The target is a carrier domain-containing protein from Streptomyces, possibly just one domain of it. Its binding site spans helices and loops, with a hydrophobic patch bordered by charged side chains.

Target sequence: MRTVEELIELANTELGTALRCADAAVELAQLDGWDSVHLLRLVALLETALGRRVPVDRMLEARTLREIWAVAVHP

Starting minibinder, 86 residues: SSLPESPEEAIEFMANFVKAAVKNGKKARPEAIGEEFANIFKSRGIKLDPGIPPEELVPPRLQDDPDAAEYMVKSIAYLQKKLAQQ

A model of the two together, with the target as the first chain:
């Protein structure tokens, strides 16, 4: 996974969201159609996609999808 | 830390997760959270004693955050219900 756009595509495909590239910088608290169950499911998808454990404690502190992506690819 | 592998790790992860969800204001329904944690428990072979009341499973550190504590109690109740349905 090299870009946040690839993370967005993964989420749309696997979680059924309708995220756009511009949504990567949107505060998760303001992101329509996104709630805590999506974050929980996204963590599991990222471990599978990256083939390694991910720092969940840091992902829980992320405020945007771009921050989630950055934490995942730069542990 | 990552996804949990023991009951103690799972409870701690769940506590951290519910604190973040309450803080961010995007709480899913407790039923949805309980179901997802049940899937995690089942897929990872984590056993939870069904006789422990949900209130006793909430870590003491959440008592200073009543919204998080209540959310966790409700989510654990649904988790226990889903685990019992095998």
């Amino acid at each position: 996974m090299r870009t946040v756009e690839e993370l967005i595509e993964l989420a749309n495909t696997e979680l059924g969201t309708a995220l756009r590239c511009a949504d990567a910088a949107v505060e998760l608290a303001q992101l329509d159609g996104w709630d805590s169950v999506h974050l929980l499911r996204l963590v599991a998808l990222l471990e599978t996609a990256l083939g390694r454990r991910v720092p969940v404690d840091r992902m829980l502190e992320a405020r945007t999808l771009r921050e989630i992506w950055a934490v995942a690819v730069h542990p | 830390s990552s996804l949990p592998e023991s009951p103690e790790e799972a409870i701690e992860f769940m506590a951290n997760f519910v604190k973040a969800a309450v803080k961010n204001g995007k709480k899913a329904r407790p039923e949805a959270i309980g179901e997802e944690f049940a899937n995690i428990f089942k897929s990872r072979g984590i056993k939870l004693d069904p006789g422990i009341p949900p209130e006793e499973l909430v870590p003491p550190r959440l008592q200073d955050d009543p919204d998080a504590a209540e959310y966790m109690v409700k989510s654990i109740a649904y988790l226990q219900k889903k685990l019992a349905q095998q």

The patch includes the target's Val37, Leu40, Val43, Val56 and Leu60, with its Asp35, Ser36, Glu47 and Arg53 offering polar contacts nearby. Every structure and binding outcome here comes from computation, not from experiment.

Each variant edits the working design, meaning the best binder so far, and is compared with it.

## Position 21

True or false: p.Ala21His strengthens predicted binding to the target? False; predicted binding gets weaker. In the binder's first helix, Ala21 only grazes target Ser36, whereas histidine hydrogen-bonds to it. However, binder Lys26 loses its hydrogen bonds to the backbone of target Leu31 and Trp34, and its packing against Asp35. The new bond seems to come at the expense of a neighboring loop, and the edit is dropped.

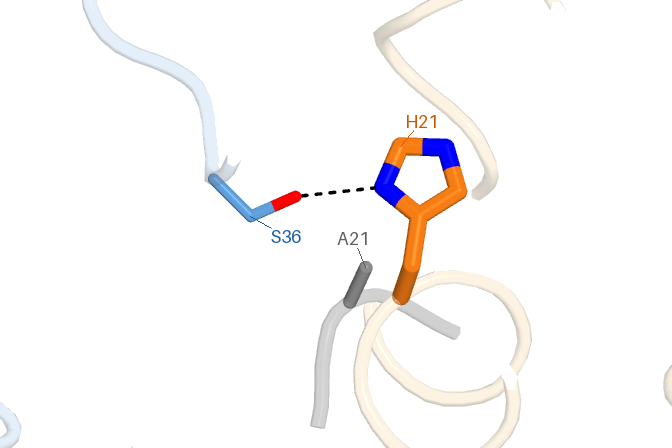
The p.Ala21His edit beside target Ser36, with the old side chain gray, the new one orange and the target's residues blue. Each close-up shows one of several predicted models, with close polar atoms joined by dashes; the text counts only contacts that most of the models share.

## Position 20

Could p.Ala20Asn give the binder a tighter modelled hold on the target? No, the predicted hold stays similar. Ala20, in the binder's first helix, rests against target Leu60, while asparagine hydrogen-bonds to that residue's backbone. Exchanging a small hydrophobic contact for a polar one appears to be an even trade, so alanine stays.

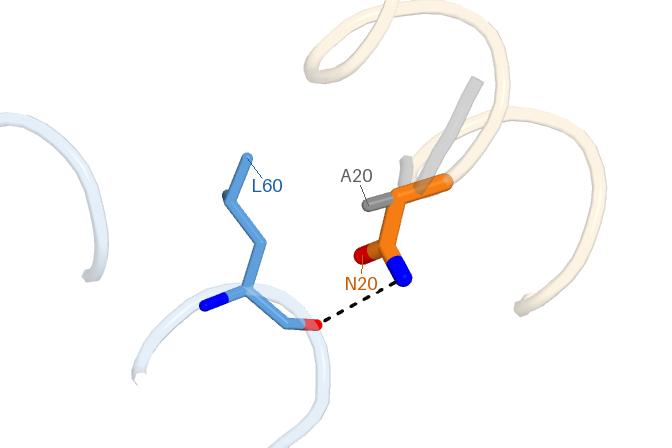
The p.Ala20Asn edit beside target Leu60.

## Position 5

What does p.Glu5Arg do to the computed strength of the complex? Nothing notable. The binder's loop residue Glu5 forms a salt bridge with target Arg53; arginine packs there instead, bringing like charges together. Elsewhere, binder Phe13 and Phe17 gain contact with target Leu60, and binder Ile33 with target Ser36. These gains may compensate, or the salt bridge may matter little. The edit is not kept.

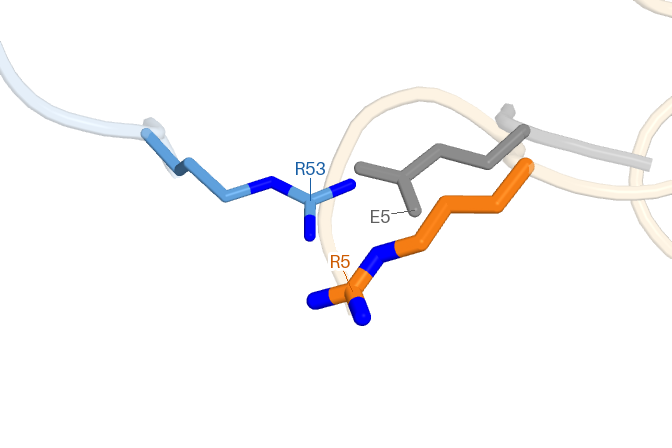
The p.Glu5Arg edit beside target Arg53.

## Position 28

True or false: p.Ala28Leu improves modelled binding? False; the predicted interaction weakens. Binder Ala28 sits in a loop, nestling against target Asp35 and Val37 while its backbone hydrogen-bonds to target Ser36. Leucine keeps only a faint touch on that serine, and binder Lys26 loses contacts with target Ala29 and Leu31. The larger side chain probably keeps the loop from seating closely, and alanine is retained.

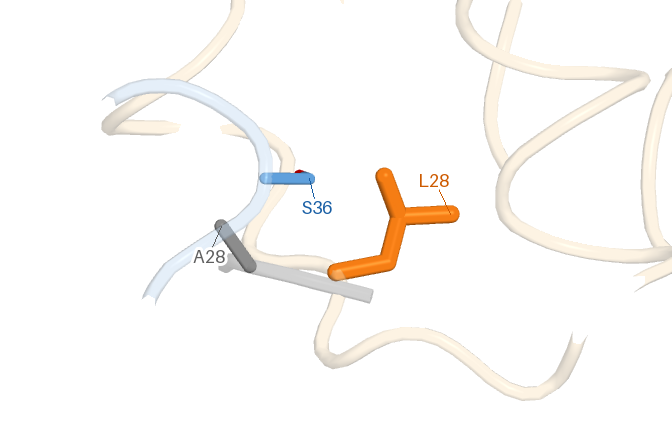
The p.Ala28Leu edit near target Ser36, with the old binder laid onto the new pose.

## Positions 2 and 24

Could p.Ser2Arg with p.Asn24Glu tighten the predicted hold? No, the modelled hold is looser. In the binder's N-terminal loop, Ser2 hydrogen-bonds to target Arg53 and packs against it. Arginine keeps the packing but replaces the bond with a meeting of positive charges. Binder Asn24, in the first helix, brushes target Ala29 and Leu60; glutamate brushes only Ala29. Repulsion is a plausible cause, but the edits are not separated, and both are dropped.

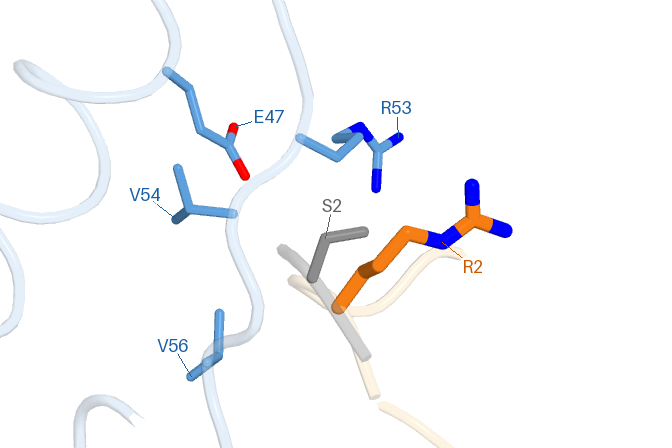
The p.Ser2Arg edit among target Glu47, Arg53, Val54 and Val56.

## Positions 2 and 21

What do p.Ser2Leu and p.Ala21Tyr do to the predicted strength of the complex? They weaken it greatly. No reliable bound arrangement emerges, so there are no new contacts to read. Leucine lacks the hydroxyl that binder Ser2 offers target Arg53, and tyrosine may crowd the space near target Ser36. Either could be responsible, and neither is kept.

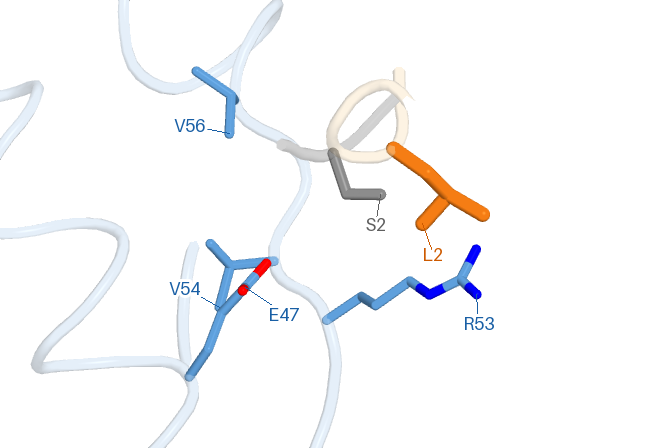
The p.Ser2Leu edit with target Glu47, Arg53, Val54 and Val56.

## Positions 1 and 28

True or false: p.Ser1His with p.Ala28Glu strengthens computed binding? False; predicted binding is far weaker, and the binder cannot be placed with confidence. Beforehand, the backbone of binder Ser1 hydrogen-bonds to target Val56 and Asp57, and binder Ala28 lies against target Asp35. Glutamate would bring bulk and negative charge beside that aspartate, though its share of the loss is unknown. The working design is unchanged.

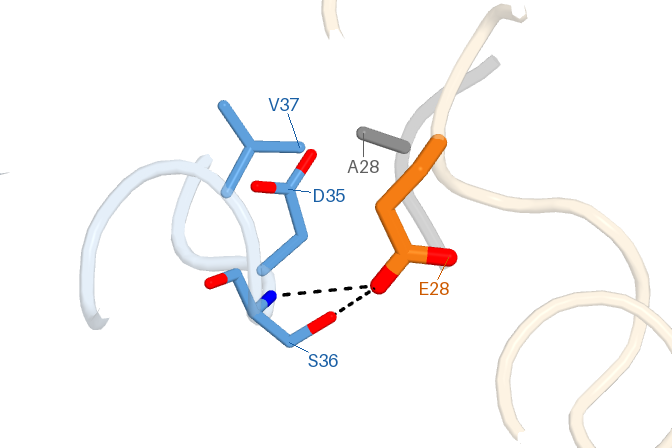
The p.Ala28Glu edit with target Asp35, Ser36 and Val37.

## Positions 3 and 20

Could p.Leu3Ile with p.Ala20Tyr give a tighter modelled hold? No, the predicted hold is much the same. The binder's loop residue Leu3 touches target Val43, Ala44 and Glu47; isoleucine loses Ala44 but keeps the backbone hydrogen bond to target Arg53. Tyrosine at binder position 20 reaches beyond target Leu60 to Ser36 and Leu39. Both edits may be neutral, or they may cancel. Neither is carried forward.

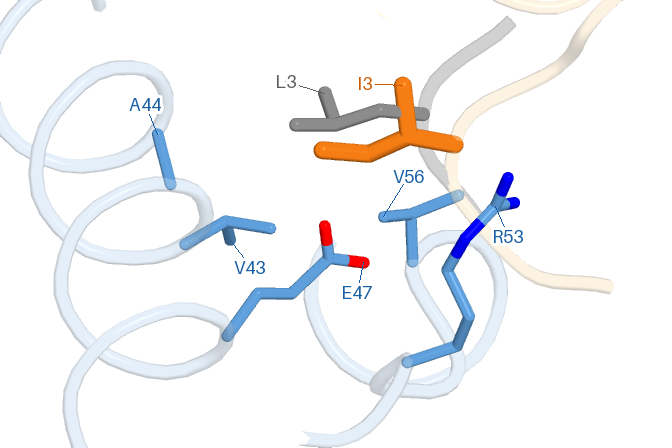
The p.Leu3Ile edit among target Val43, Ala44, Glu47, Arg53 and Val56.

## Position 40

What does p.Ile40Val do to the computed strength of the complex? It strengthens it greatly. Ile40, in the binder's second helix, presses against target Leu40, whereas the shorter valine makes no consistent target contact in this variant. Meanwhile, binder Phe17 gains target Leu39 and Leu60, and binder Ser1 hydrogen-bonds to target Glu47, although binder Glu5 loses its salt bridge. Trimming one carbon may let the surrounding interface settle more closely. This variant becomes the working design.

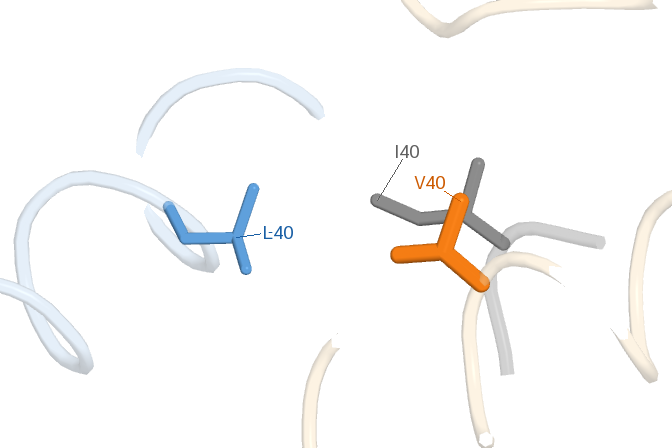
The p.Ile40Val edit beside target Leu40.

## Position 13

True or false: p.Phe13Glu strengthens predicted binding? False; modelled binding gets weaker. From the binder's first helix, Phe13 spans target Leu40 and Val56, while glutamate reaches only Val56. The pose shifts, and binder Ser1 and Ser2 exchange their hydrogen bonds to target Glu47 for other partners. A carboxylate probably suits this hydrophobic patch poorly, so phenylalanine stays.

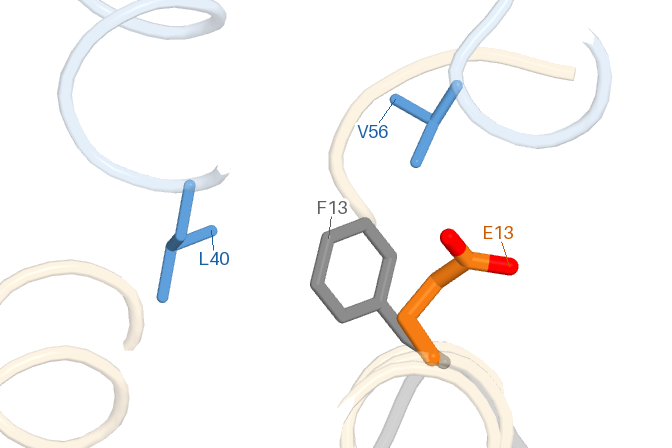
The p.Phe13Glu edit beside target Leu40 and Val56.

## Position 2

Could p.Ser2Pro tighten the computed hold? No, the predicted hold is far looser. In the working design, binder Ser2 now hydrogen-bonds to target Glu47 through both backbone and side chain, and also to the backbone of target Val54. Proline merely rests against target Arg53. It has neither a hydroxyl nor a backbone NH, which likely explains the loss. Binder Phe17 also loses target Leu39, and the edit is dropped.

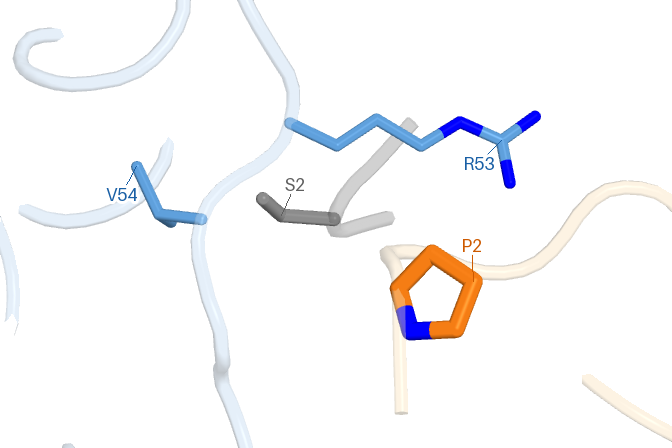
The p.Ser2Pro edit near target Arg53 and Val54, with the old binder laid onto the new pose.

## Tyrosine at position 28

What does p.Ala28Tyr do to the modelled strength of the complex? It weakens it severely, leaving no trustworthy pose. Binder Ala28 fits closely against target Asp35, Ser36 and Val37, where an aromatic ring presumably has no room. Alanine remains.

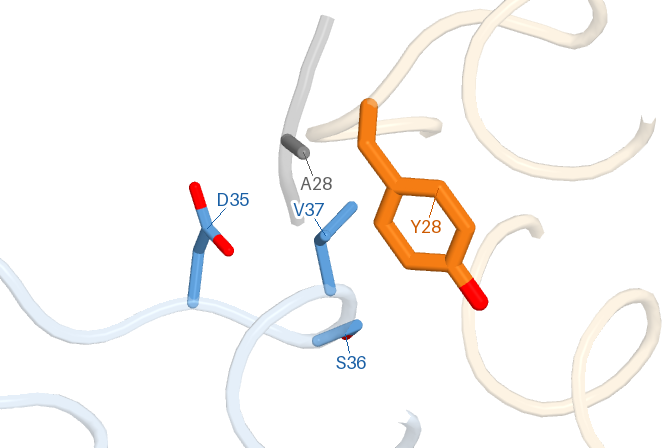
The p.Ala28Tyr edit with target Asp35, Ser36 and Val37.

## Positions 33 and 57

True or false: p.Ile33Leu with p.Leu57Val strengthens modelled binding? True, predicted binding improves. Binder position 33, in the second helix, touches target Val37 with either side chain, and binder position 57, in a loop, has no lasting target contact before or after. Elsewhere, binder Ser1 and Ser2 release target Glu47; the first bonds through its backbone to target Val56 and Asp57, and the second packs against target Arg53. The local contacts do not explain the gain, and neither edit can take sole credit. Both join the working design.

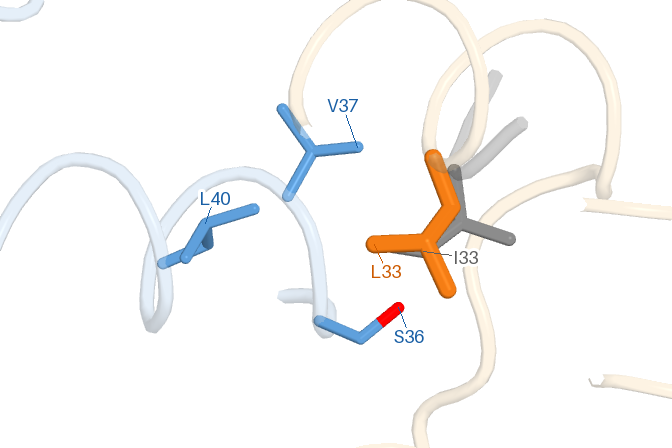
The p.Ile33Leu edit among target Ser36, Val37 and Leu40.

## Isoleucine at position 2

Could p.Ser2Ile give a tighter predicted hold? No, the computed hold loosens. Isoleucine preserves binder Ser2's packing against target Arg53 but loses the hydrogen bond. This single edit suggests that the position needs a small polar side chain, so serine stays.

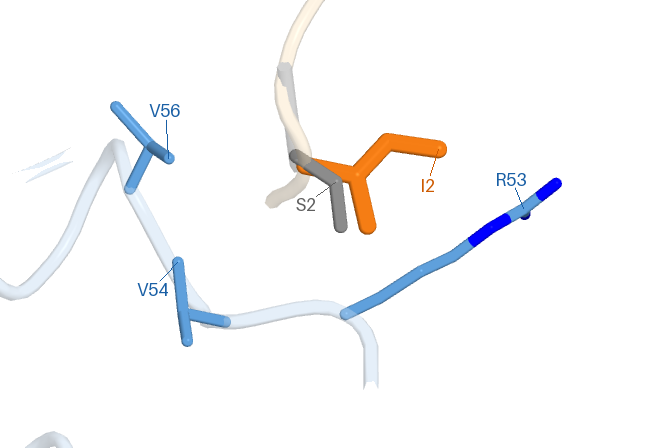
The p.Ser2Ile edit beside target Arg53, Val54 and Val56.

## Position 17

What does p.Phe17Asn do to the predicted strength of the complex? It weakens it. Phe17, in the binder's first helix, covers target Ser36, Leu39, Leu40 and Leu60; asparagine retains only Leu40 and Leu60. The nearby binder loop also changes its grip, with Lys27 gaining contacts as Lys26 loses them. A small amide seems a poor substitute for a broad hydrophobic ring here, and the edit is discarded.

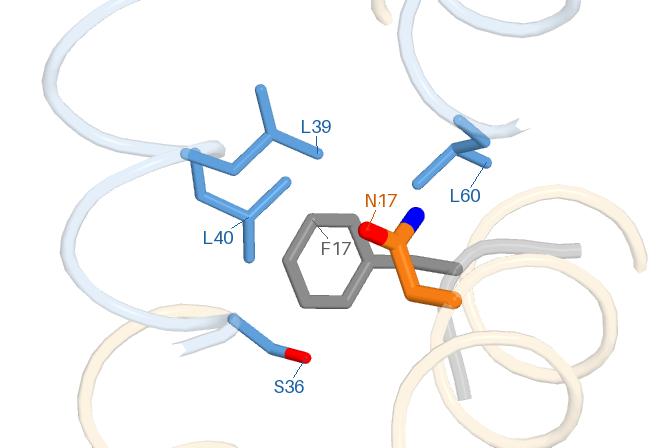
The p.Phe17Asn edit among target Ser36, Leu39, Leu40 and Leu60.

## Arginine at position 28

True or false: p.Ala28Arg improves computed binding? False; predicted binding gets weaker. Arginine keeps alanine's packing against target Asp35 and Val37 and adds a salt bridge to Asp35, but the backbone hydrogen bond to target Ser36 disappears. The binder's N-terminus also returns to target Glu47. Close seating of the loop apparently matters more than complementary charge, and alanine is kept.

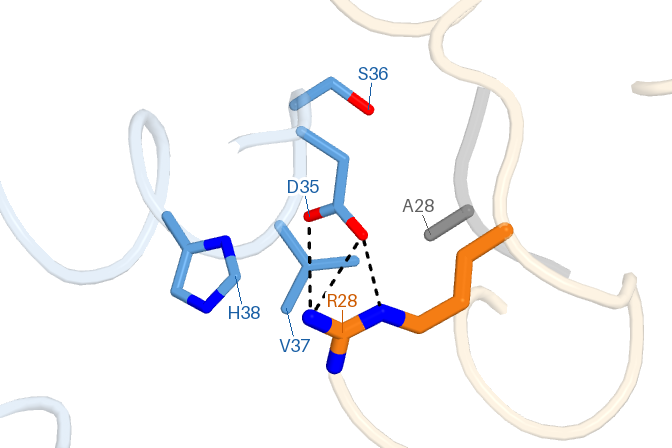
The p.Ala28Arg edit among target Asp35, Ser36, Val37 and His38.

## Position 42

Could p.Lys42Glu tighten the modelled hold? Yes, a tighter hold is predicted. Neither lysine nor glutamate at this position in the binder's second helix touches the target consistently, though binder Ser1 gains a backbone-to-backbone hydrogen bond with target Asp57. The charge reversal may act indirectly, but the contacts do not show how. The edit is carried forward.

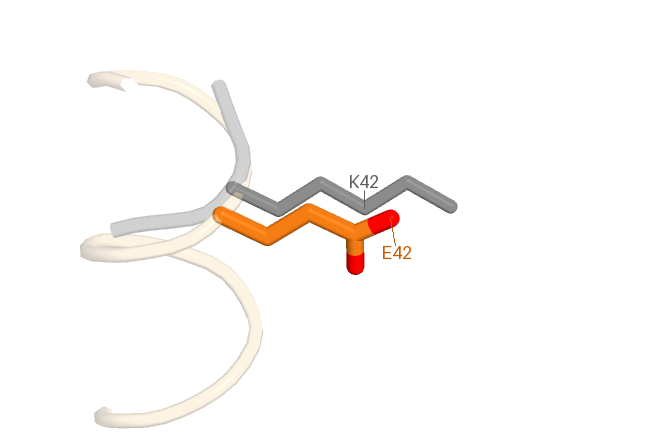
The p.Lys42Glu edit, with no target residue close enough to be drawn.

## What this target wants

The best design carries p.Ile33Leu, p.Ile40Val, p.Lys42Glu and p.Leu57Val. It is predicted to bind far better than the starting design, with a confidently modelled interface.

Final sequence: SSLPESPEEAIEFMANFVKAAVKNGKKARPEALGEEFANVFESRGIKLDPGIPPEEVVPPRLQDDPDAAEYMVKSIAYLQKKLAQQ

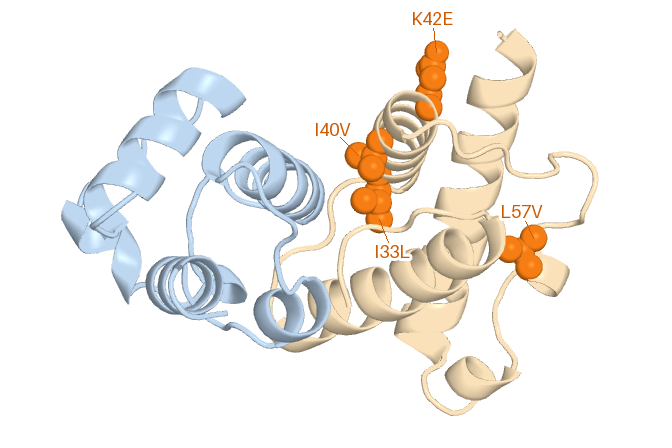
The whole final complex, with the target pale blue, the binder pale orange and the side chains that differ from the start as orange spheres.

The predictions favor a hydrophobic center, with binder Phe13 and Phe17 covering target Leu39, Leu40, Val56 and Leu60. Binder Phe37 adds packing against target Leu40, and binder Leu3 against target Val43 and Ala44. At binder position 40, valine is strongly preferred to isoleucine.

At the edges, they favor small residues that allow close hydrogen bonding: binder Ser1 and Ser2 along target Arg53 to Asp57, and binder Ala28 against target Asp35 to Val37. Binder Lys26 and Tyr71 also hydrogen-bond to target Ser36. Binder positions 5 and 20 appear more tolerant, and glutamate is preferred to lysine at position 42, outside the contact surface.

The predictions argue against larger side chains at binder positions 21 and 28, replacing binder Ser2, and putting polar residues in place of binder Phe13 or Phe17. They give little reason to add a hydrogen bond or salt bridge if it disturbs the backbone contacts already in place.